# Nanobody design review: a Ureaplasma Asp23/Gls24 family protein

The target is an Asp23/Gls24 family envelope stress response protein from Ureaplasma, or possibly one domain of it.

Target sequence: MQYITINNTKSGKILISKSNIKKFIEQKFNLIVNKKFVIKNIDIVQYDESLVDISIIISLFDIHQKVDLDEVRDVQNHLASFIYSNLGVDTKSVNIGIDL

Starting nanobody, numbered sequentially along the chain: EVQLVESGGGLVQPGGSLRLSCAASDYTFSDYAFGWYRQAPGKGREFVAAIIRYGNTSYADSVKGRFTISRDNSKNTVYLQMNSLRAEDTAVYYCAAIKPLSNGDWYWGQGTQVTVSS

This is the structural model for those sequences.
């Protein structure tokens, strides 16, 4: 499915494009972390109108770069807050995988 | 698929300057992130500089303050301005590109030789 449902009213559903959400996530990610990363892919899975799961695969510009786990945790928390603030939807998890 | 062609390499004396160009063949050029990499004889490929599609840049510590990466979306070209060149900058320089959110892999150019020698 290419859309996420964020509101279900008696008048109908409100749908937001996954591609637009992925662009916003990439923008926010680039604001939070060192610019030595590129997002290769984002998958968004919706469990219900109140809960999503986000998986992000990144590539490193410098393969010798040390990955800071505290920085990764900060990214996960900021993205969860960003999604909630903009969409009113909780995140089950924000998973970050590194493709070397 | 993007094709990358580097140019501008050559022989230069220590302290000199050189500007490398990387021409890209994809009309979605503005979506790509780019990097410059280098490989000296007998050594592994090493990161030099990167520029993301939003314009933000990063550099290896060894070149910070001396090299500048830039992009011109109207010319589908990425540049590496190299100033205050040193003998240890001698290498084949490669342009690389990746399109974010495409689940694609890195694309590499053929490389251009930079030699810093008296």
């Amino acid at each position: 499915m290419q859309y996420i449902t964020i509101n279900n009213t008696k008048s109908g559903k409100i749908l937001i494009s996954k591609s637009n959400i992925k662009k916003f996530i990439e923008q926010k990610f680039n604001l939070i972390v060192n610019k030595k990363f590129v997002i290769k892919n984002i998958d968004i899975v919706q469990y219900d109108e109140s809960l999503v799961d986000i998986s992000i695969i990144i590539s490193l510009f410098d393969i010798h770069q040390k990955v800071d786990l505290d920085e990764v945790r900060d990214v996960q928390n900021h993205l969860a807050s960003f999604i909630y603030s903009n969409l009113g939807v909780d995140t089950k998890s924000v998973n970050i995988g590194i493709d070397l | 698929e993007v094709q990358l062609v580097e140019s501008g390499g050559g022989l230069v004396q220590p302290g000199g300057s050189l500007r490398l160009s990387c021409a890209a063949s994809d009309y979605t050029f503005s979506d790509y992130a780019f990097g410059w990499y280098r490989q000296a004889p007998g050594k592994g490929r090493e990161f030099v500089a990167a520029i993301i599609r939003y314009g933000n840049t990063s550099y290896a510590d060894s070149v910070k303050g001396r090299f500048t990466i830039s992009r011109d979306n109207s010319k589908n070209t990425v540049y590496l301005q190299m100033n205050s060149l040193r003998a240890e900058d001698t290498a084949v320089y490669y342009c690389a590109a990746i399109k974010p959110l495409s689940n694609g892999d890195w694309y590499w150019g053929q490389g251009t030789q930079v030699t810093v020698s008296s």

All structures and binding effects here are computed rather than measured, and they may be mistaken.

## Round 1: A50G

A50G in the binder is expected to raise affinity for the target. A50, in CDR2, packs against F61 in a target loop. Glycine only grazes that ring, and binder A33 loses its packing there too, so the contacts do not explain the gain. A50G becomes the template, the best design so far, on which further mutations are made.

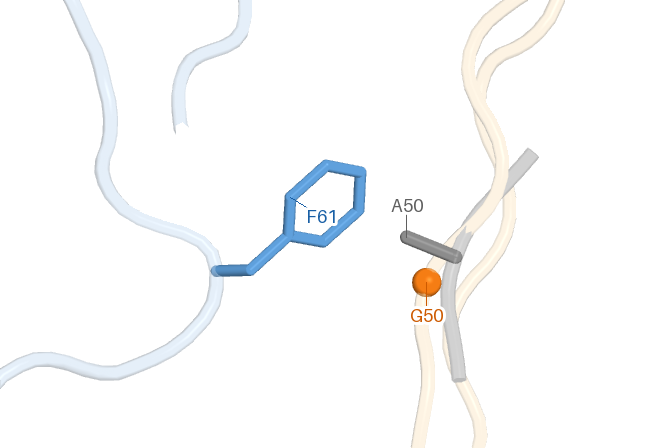
A50G beside target F61, with the old side chain in gray, the new one in orange and target residues in blue. The close-ups each come from a single predicted structure, whose polar contacts are dashed; the text goes by what most predictions agree on, which may be fewer bonds.

## Round 2: G50D/G104K

The G50D/G104K variant is predicted to be a much worse binder than the template. The two glycines lie at the fringes of target F61 and K40, respectively, and the variant has no reliable pose. Aspartate beside an aromatic ring could be costly to bury, and lysine could repel K40, but the effects cannot be separated. The template is unchanged.

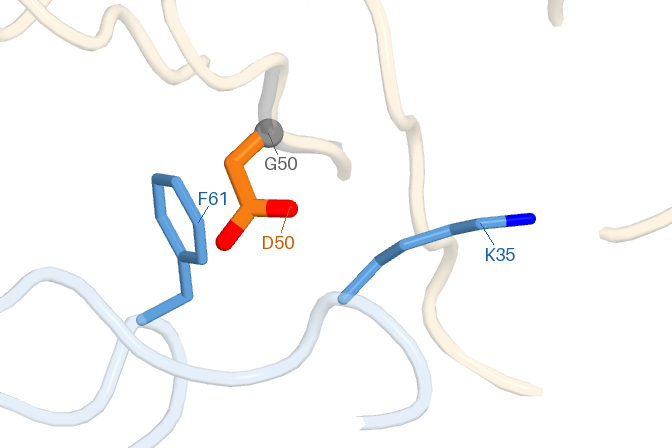
G50D near target K35 and F61, with the variant laid onto the template's pose.

## Round 3: A33D/T57Y

Versus the template, A33D/T57Y is predicted to bind better. In CDR1, D33 keeps alanine's packing on target V38, although it brings a like charge near target E26. In CDR2, the light contact of position 57 moves from target K35 to K36.

The clearer changes are nearby. Binder S58 gains a hydrogen bond to the backbone of target K36, binder D61 forms a salt bridge with target K35, and binder N56 shifts its packing from K35 to K36. Binder Y54 and P100 lose their packing on target N30 and V38, respectively. A better grip on the lysine loop may account for the gain, though neither mutation can be credited alone. Both enter the template.

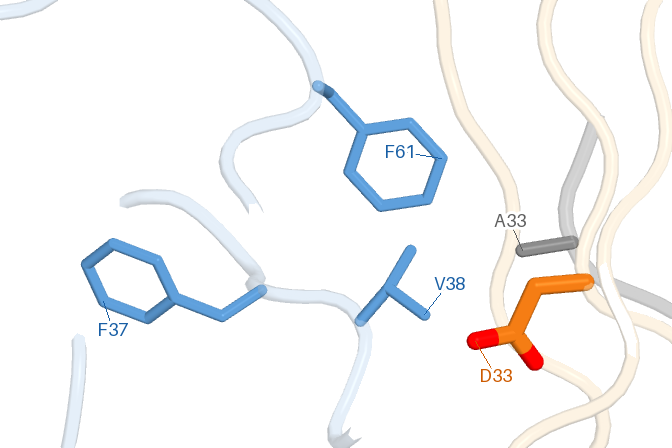
A33D with target F37, V38 and F61.

## Round 4: D33L

Flagging D33L: probably far looser than the template. Leucine removes the like charge near target E26 and might seem a natural partner for target V38, yet no dependable pose emerges. Since alanine and aspartate are both accommodated, leucine may simply be too bulky. D33 stays.

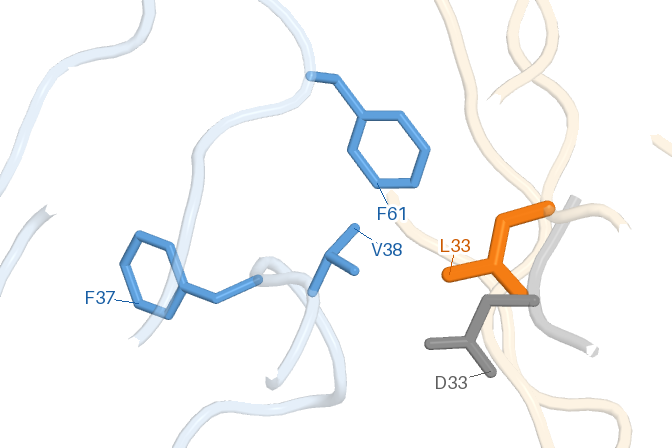
D33L with target F37, V38 and F61.

## Round 5: G50L/L101M

G50L/L101M is expected to lower affinity for the target sharply. L50 packs on target F61, but the pose shifts, and binder D33, I52 and N56 lose their packing on target V38, F61 and K36, respectively.

In CDR3, L101 packs on K22 and K23 of a target helix and I42 of a strand, while its backbone bonds to target I39 and K40. Methionine keeps only the I39 and I42 contacts. Crowding at 50 and a poorer fit at 101 are both plausible, and neither mutation is kept.

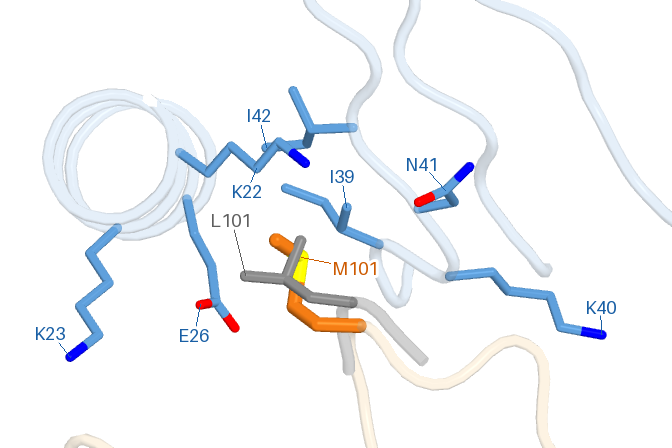
L101M among target K22, K23, E26, I39, K40, N41 and I42.

## Round 6: I52Q/N56Y/P100I

The I52Q/N56Y/P100I variant is modelled as a far weaker binder than the template. Q52 still packs on target F61, and it hydrogen-bonds to target N30 and the F37 backbone. Y56 leaves target K36 for N30, L31 and K35, while I100 trades proline's packing on target E26 for glancing contacts.

Meanwhile, binder Y54 loses its hydrogen bond to E26, and the links from binder S58 and D61 to the lysine loop disappear. The new contacts apparently do not repay those losses, and the template stands.

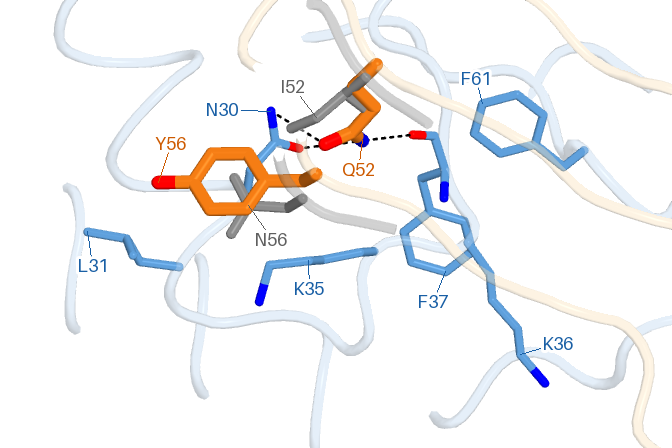
I52Q and N56Y with target N30, L31, K35, K36, F37 and F61.

## Round 7: G104F

Against the template, G104F is predicted to bind much worse. Like glycine, phenylalanine only brushes target K40. Elsewhere, binder Y37 loses its packing on target F61, and binder S58 its bond to target K36. Position 104 directly follows the CDR3 stretch that pairs with the target strand, so glycine may allow a backbone shape that larger residues disfavor. G104 is retained.

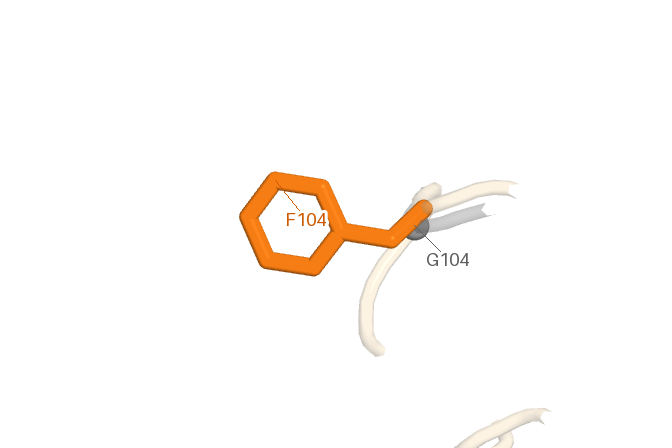
G104F, with no target residue close enough to be drawn.

## Round 8: I51L/S58M/Y59F

Flagging I51L/S58M/Y59F: likely much looser than the template. Position 51 remains marginal to target F61. M58 packs on target K36 and F61 but gives up serine's hydrogen bond, and F59 loses the backbone bond that binder Y59 makes to target K35. The binder's D61 salt bridge and Y54 hydrogen bond also go. Added nonpolar contact seems a poor exchange for this polar network, and the mutations are dropped.

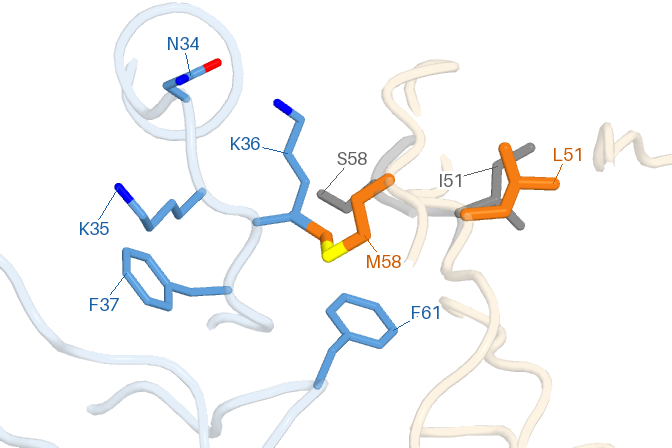
S58M and I51L with target N34, K35, K36, F37 and F61.

## Round 9: S58A/I98V

S58A/I98V is expected to reduce affinity substantially. V98, in CDR3, packs on target V38 as isoleucine does. A58 has no hydroxyl to bond to the target K36 backbone and merely grazes K35. Binder D61 loses its salt bridge, and binder Y37 its packing on target F61. The missing hydroxyl is the more evident suspect, although I98V may contribute. The template stays as it is.

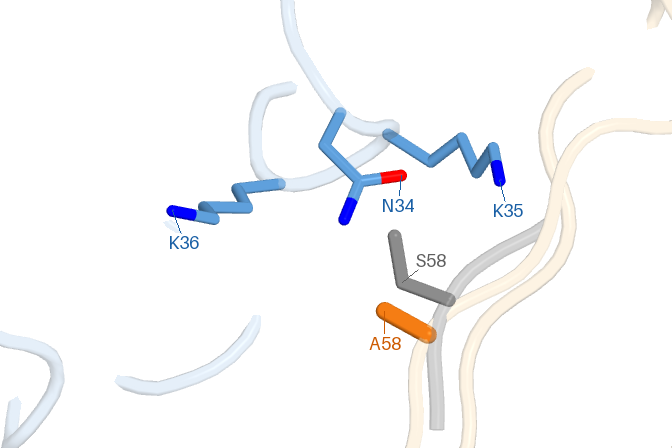
S58A beside target N34, K35 and K36.

## Round 10: F34Y/I51W/Y59Q

The F34Y/I51W/Y59Q variant is computed to be a much poorer binder than the template. Binder positions 34 and 51 hardly reach target F61 before or after, and Q59 loses the backbone bond to target K35. Binder N56 and S58 let go of target K36, and binder Y54 loses its bond to target E26. Positions 34 and 51 usually face a nanobody's core, so enlarging them may displace the binding loops. Nothing is carried forward.

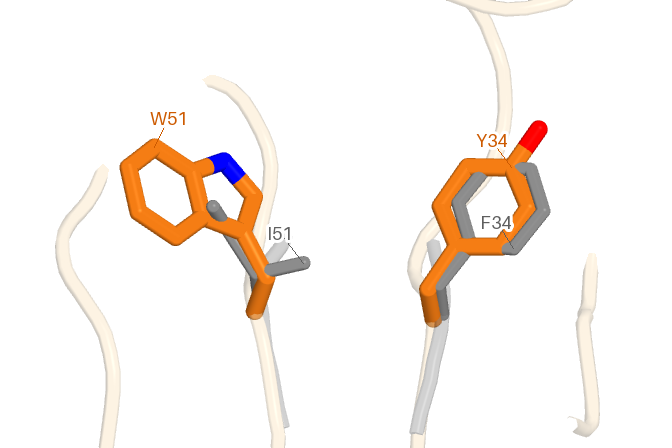
F34Y and I51W, with no target residue near enough to be shown.

## Round 11: F34M/S58A

Compared with the template, F34M/S58A is predicted to bind far worse. M34, like phenylalanine, has little contact with target F61. A58 again forfeits the bond to target K36, along with the binder's N56 packing and D61 salt bridge. Binder I98 gains packing on target K40, apparently without compensating. The repeat with a different partner mutation strengthens the case for S58, which remains in the template.

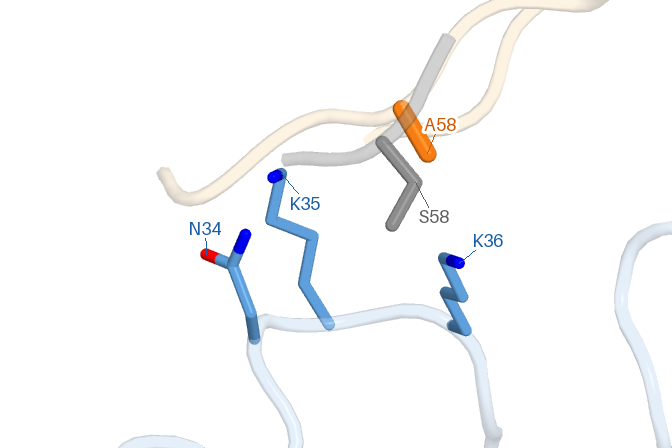
S58A next to target N34, K35 and K36.

## Round 12: S58R/Y59T/P100E

Flagging S58R/Y59T/P100E: probably far weaker than the template. The original residues bond to target K36, bond to K35 and pack on E26, respectively. The variant cannot be placed with confidence, so its contacts are unknown. Arginine near the target's lysines and glutamate near its E26 could each cause repulsion. All three mutations are set aside.

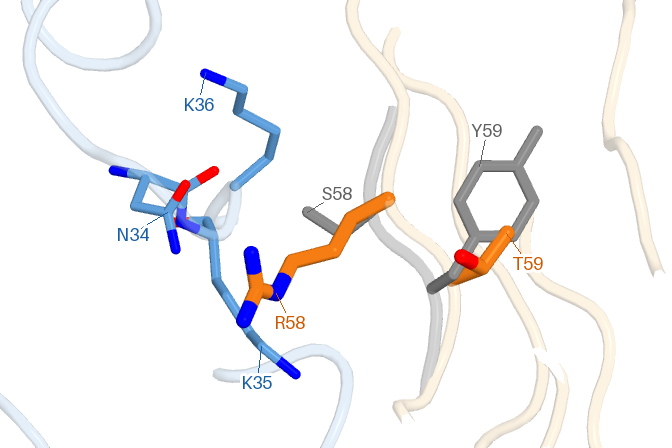
S58R and Y59T near target N34, K35 and K36, with the variant laid onto the template's pose.

## Round 13: K99L

K99L is expected to leave affinity for the target essentially intact. Although position 99 lies between contacting residues in CDR3, neither lysine nor leucine makes a lasting contact with the target. That plausibly explains why removing the charge matters so little. The template keeps K99.

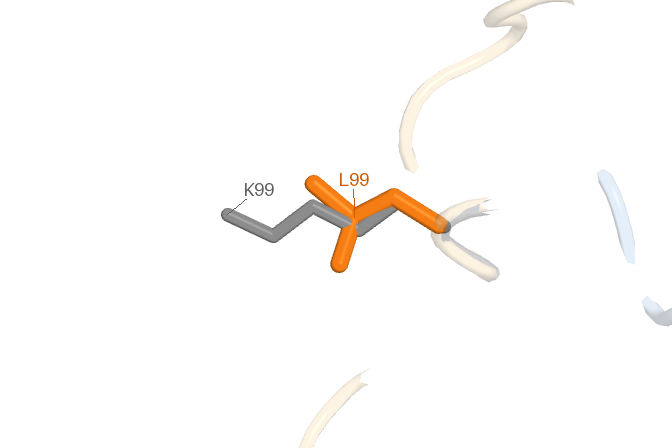
K99L, with no target residue close enough to appear.

## Round 14: I52T/S58A

The I52T/S58A variant is predicted to be a considerably worse binder than the template. T52 keeps isoleucine's packing on target F61 but not on N30. A58 packs on target K35 without bonding to K36, and the binder's N56 packing and D61 salt bridge vanish again. The resemblance to the other S58A variants points toward position 58, leaving threonine's own effect unresolved. Neither is adopted.

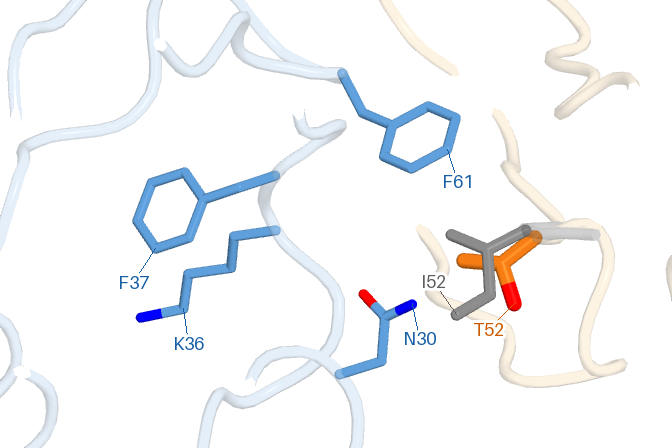
I52T with target N30, K36, F37 and F61.

## Round 15: G50S/I51L/I98R

Versus the template, G50S/I51L/I98R is modelled to bind much worse. G50 and I51 only skim target F61, whereas I98 packs on target V38. The variant yields no trustworthy pose. Arginine puts a long, positive side chain at a nonpolar contact near target K40, which could be unfavorable, but the CDR2 mutations may share the blame. The template holds.

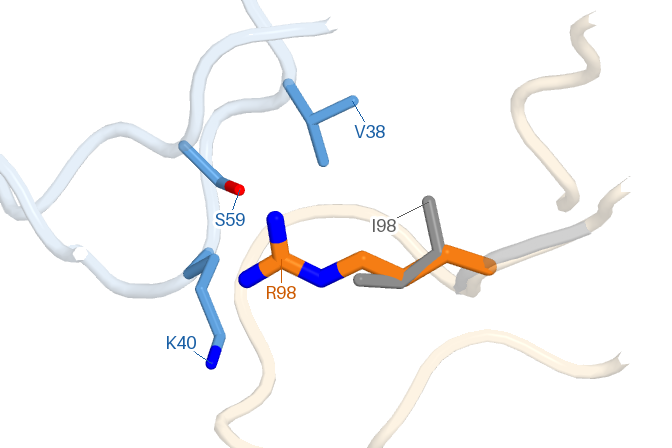
I98R near target V38, K40 and S59, with the variant laid onto the template's pose.

## Round 16: R53S/S58D/G104N

Flagging R53S/S58D/G104N: probably much looser than the template. R53S removes the charge behind a salt bridge to target E26, S58D replaces the hydroxyl that bonds to target K36, and G104N adds a side chain after the strand-pairing stretch. With no well-defined pose, these possible costs cannot be told apart. The template is retained.

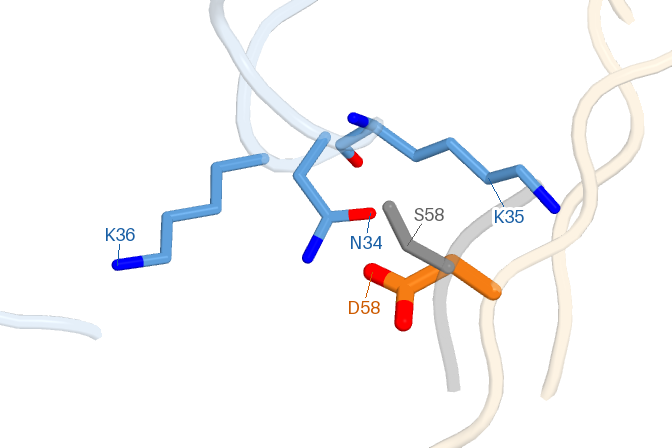
S58D beside target N34, K35 and K36.

## Round 17: Y57F

Y57F is expected to leave affinity about where it is. Both rings make only slight contact with target K36, so the tyrosine hydroxyl appears dispensable. Whether the ring itself contributes to the round 3 gain remains open. Y57 stays in the template.

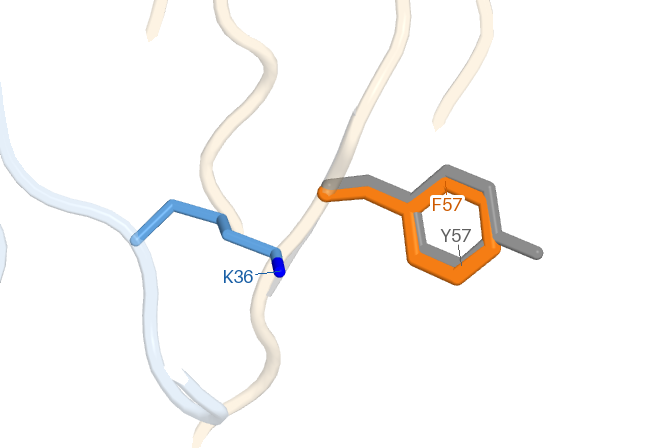
Y57F beside target K36.

## Round 18: F34K/G50Q

The F34K/G50Q variant is predicted to be a far poorer binder than the template. K34 stays marginal to target F61 and may place a charge in the nanobody's core. Q50 packs on F61, while binder I52 loses that contact, as it does alongside L50. Binder N56 and S58 also release target K36. Gains elsewhere, including a hydrogen bond from binder W106 to target S59, seem insufficient. Both mutations are discarded.

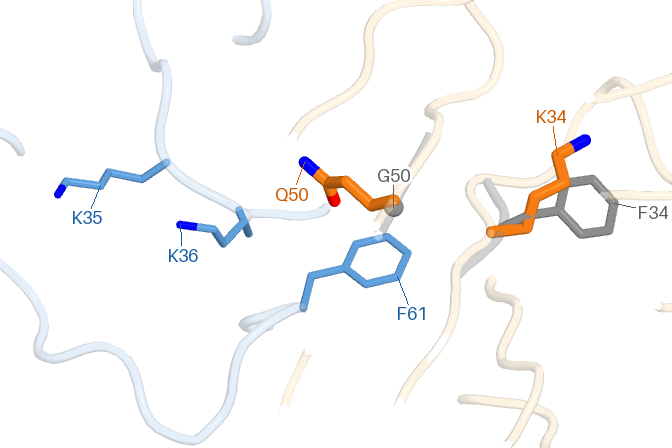
G50Q and F34K with target K35, K36 and F61.

## Round 19: G50A/I52V/S102T

Versus the template, G50A/I52V/S102T is predicted to bind better. A50 restores the starting residue and its packing on target F61. The smaller V52 keeps F61 but releases target N30, and T102 preserves serine's backbone bonding with target K40. Binder D33 moves its packing from target V38 to F61, while binder Y54 loses its hydrogen bond to target E26.

Valine may leave room for alanine around F61, which would reconcile this result with round 1. Threonine's branched side chain may also favor the strand pairing. No mutation is isolated here, and all three are carried forward.

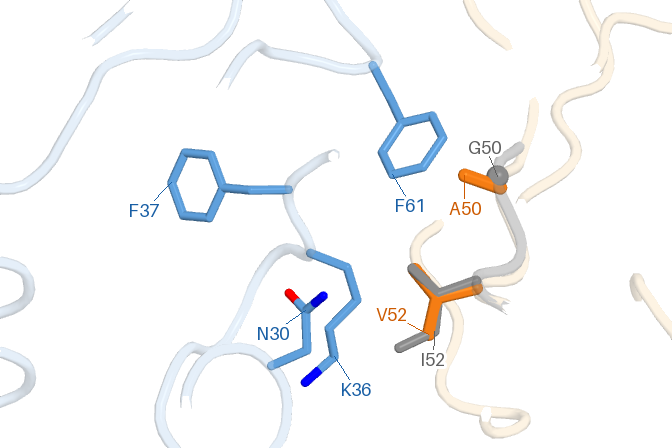
I52V and G50A with target N30, K36, F37 and F61.

## Final design

The round 19 variant is the best overall. It differs from the start by A33D/I52V/T57Y/S102T and is predicted to bind far better, with a confidently modelled interface.

Final sequence: EVQLVESGGGLVQPGGSLRLSCAASDYTFSDYDFGWYRQAPGKGREFVAAIVRYGNYSYADSVKGRFTISRDNSKNTVYLQMNSLRAEDTAVYYCAAIKPLTNGDWYWGQGTQVTVSS

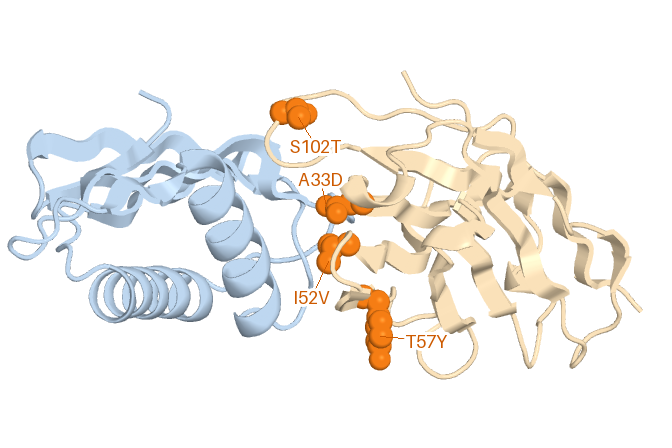
The final complex, with the target in pale blue, the binder in pale orange and side chains that differ from the start as orange spheres.

## What the target wants

The predictions favor a close-fitting pocket around target F61, built from binder aromatics Y37, F47 and W106 and the smaller D33, A50 and V52. Glycine or alanine suits position 50. Every variant with something larger there fares much worse, though always alongside other mutations.

Along the target strand, they favor backbone pairing from binder residues 101 to 103 onto I39 and K40. Keep binder L101 reaching target K22, K23 and I42, I98 against target V38, serine or threonine at 102, and glycine at 104.

The favored polar contacts are binder R53 with target E26, binder D61 with target K35, and binder S58 with the target K36 backbone. Every variant replacing S58 is predicted to be much weaker, although none changes it alone. The hydrogen bond from binder Y54 appears expendable, as do the binder's K99 charge and Y57 hydroxyl.

Avoid leucine at binder position 33 and phenylalanine at 104, each predicted to be costly alone. Treat changes at binder 34, 51 and 59 with caution, along with new charges near like charges on the target, although D33 shows that one can be tolerated. Extra packing is generally not favored when it comes at the expense of the polar contacts to target K35 and K36.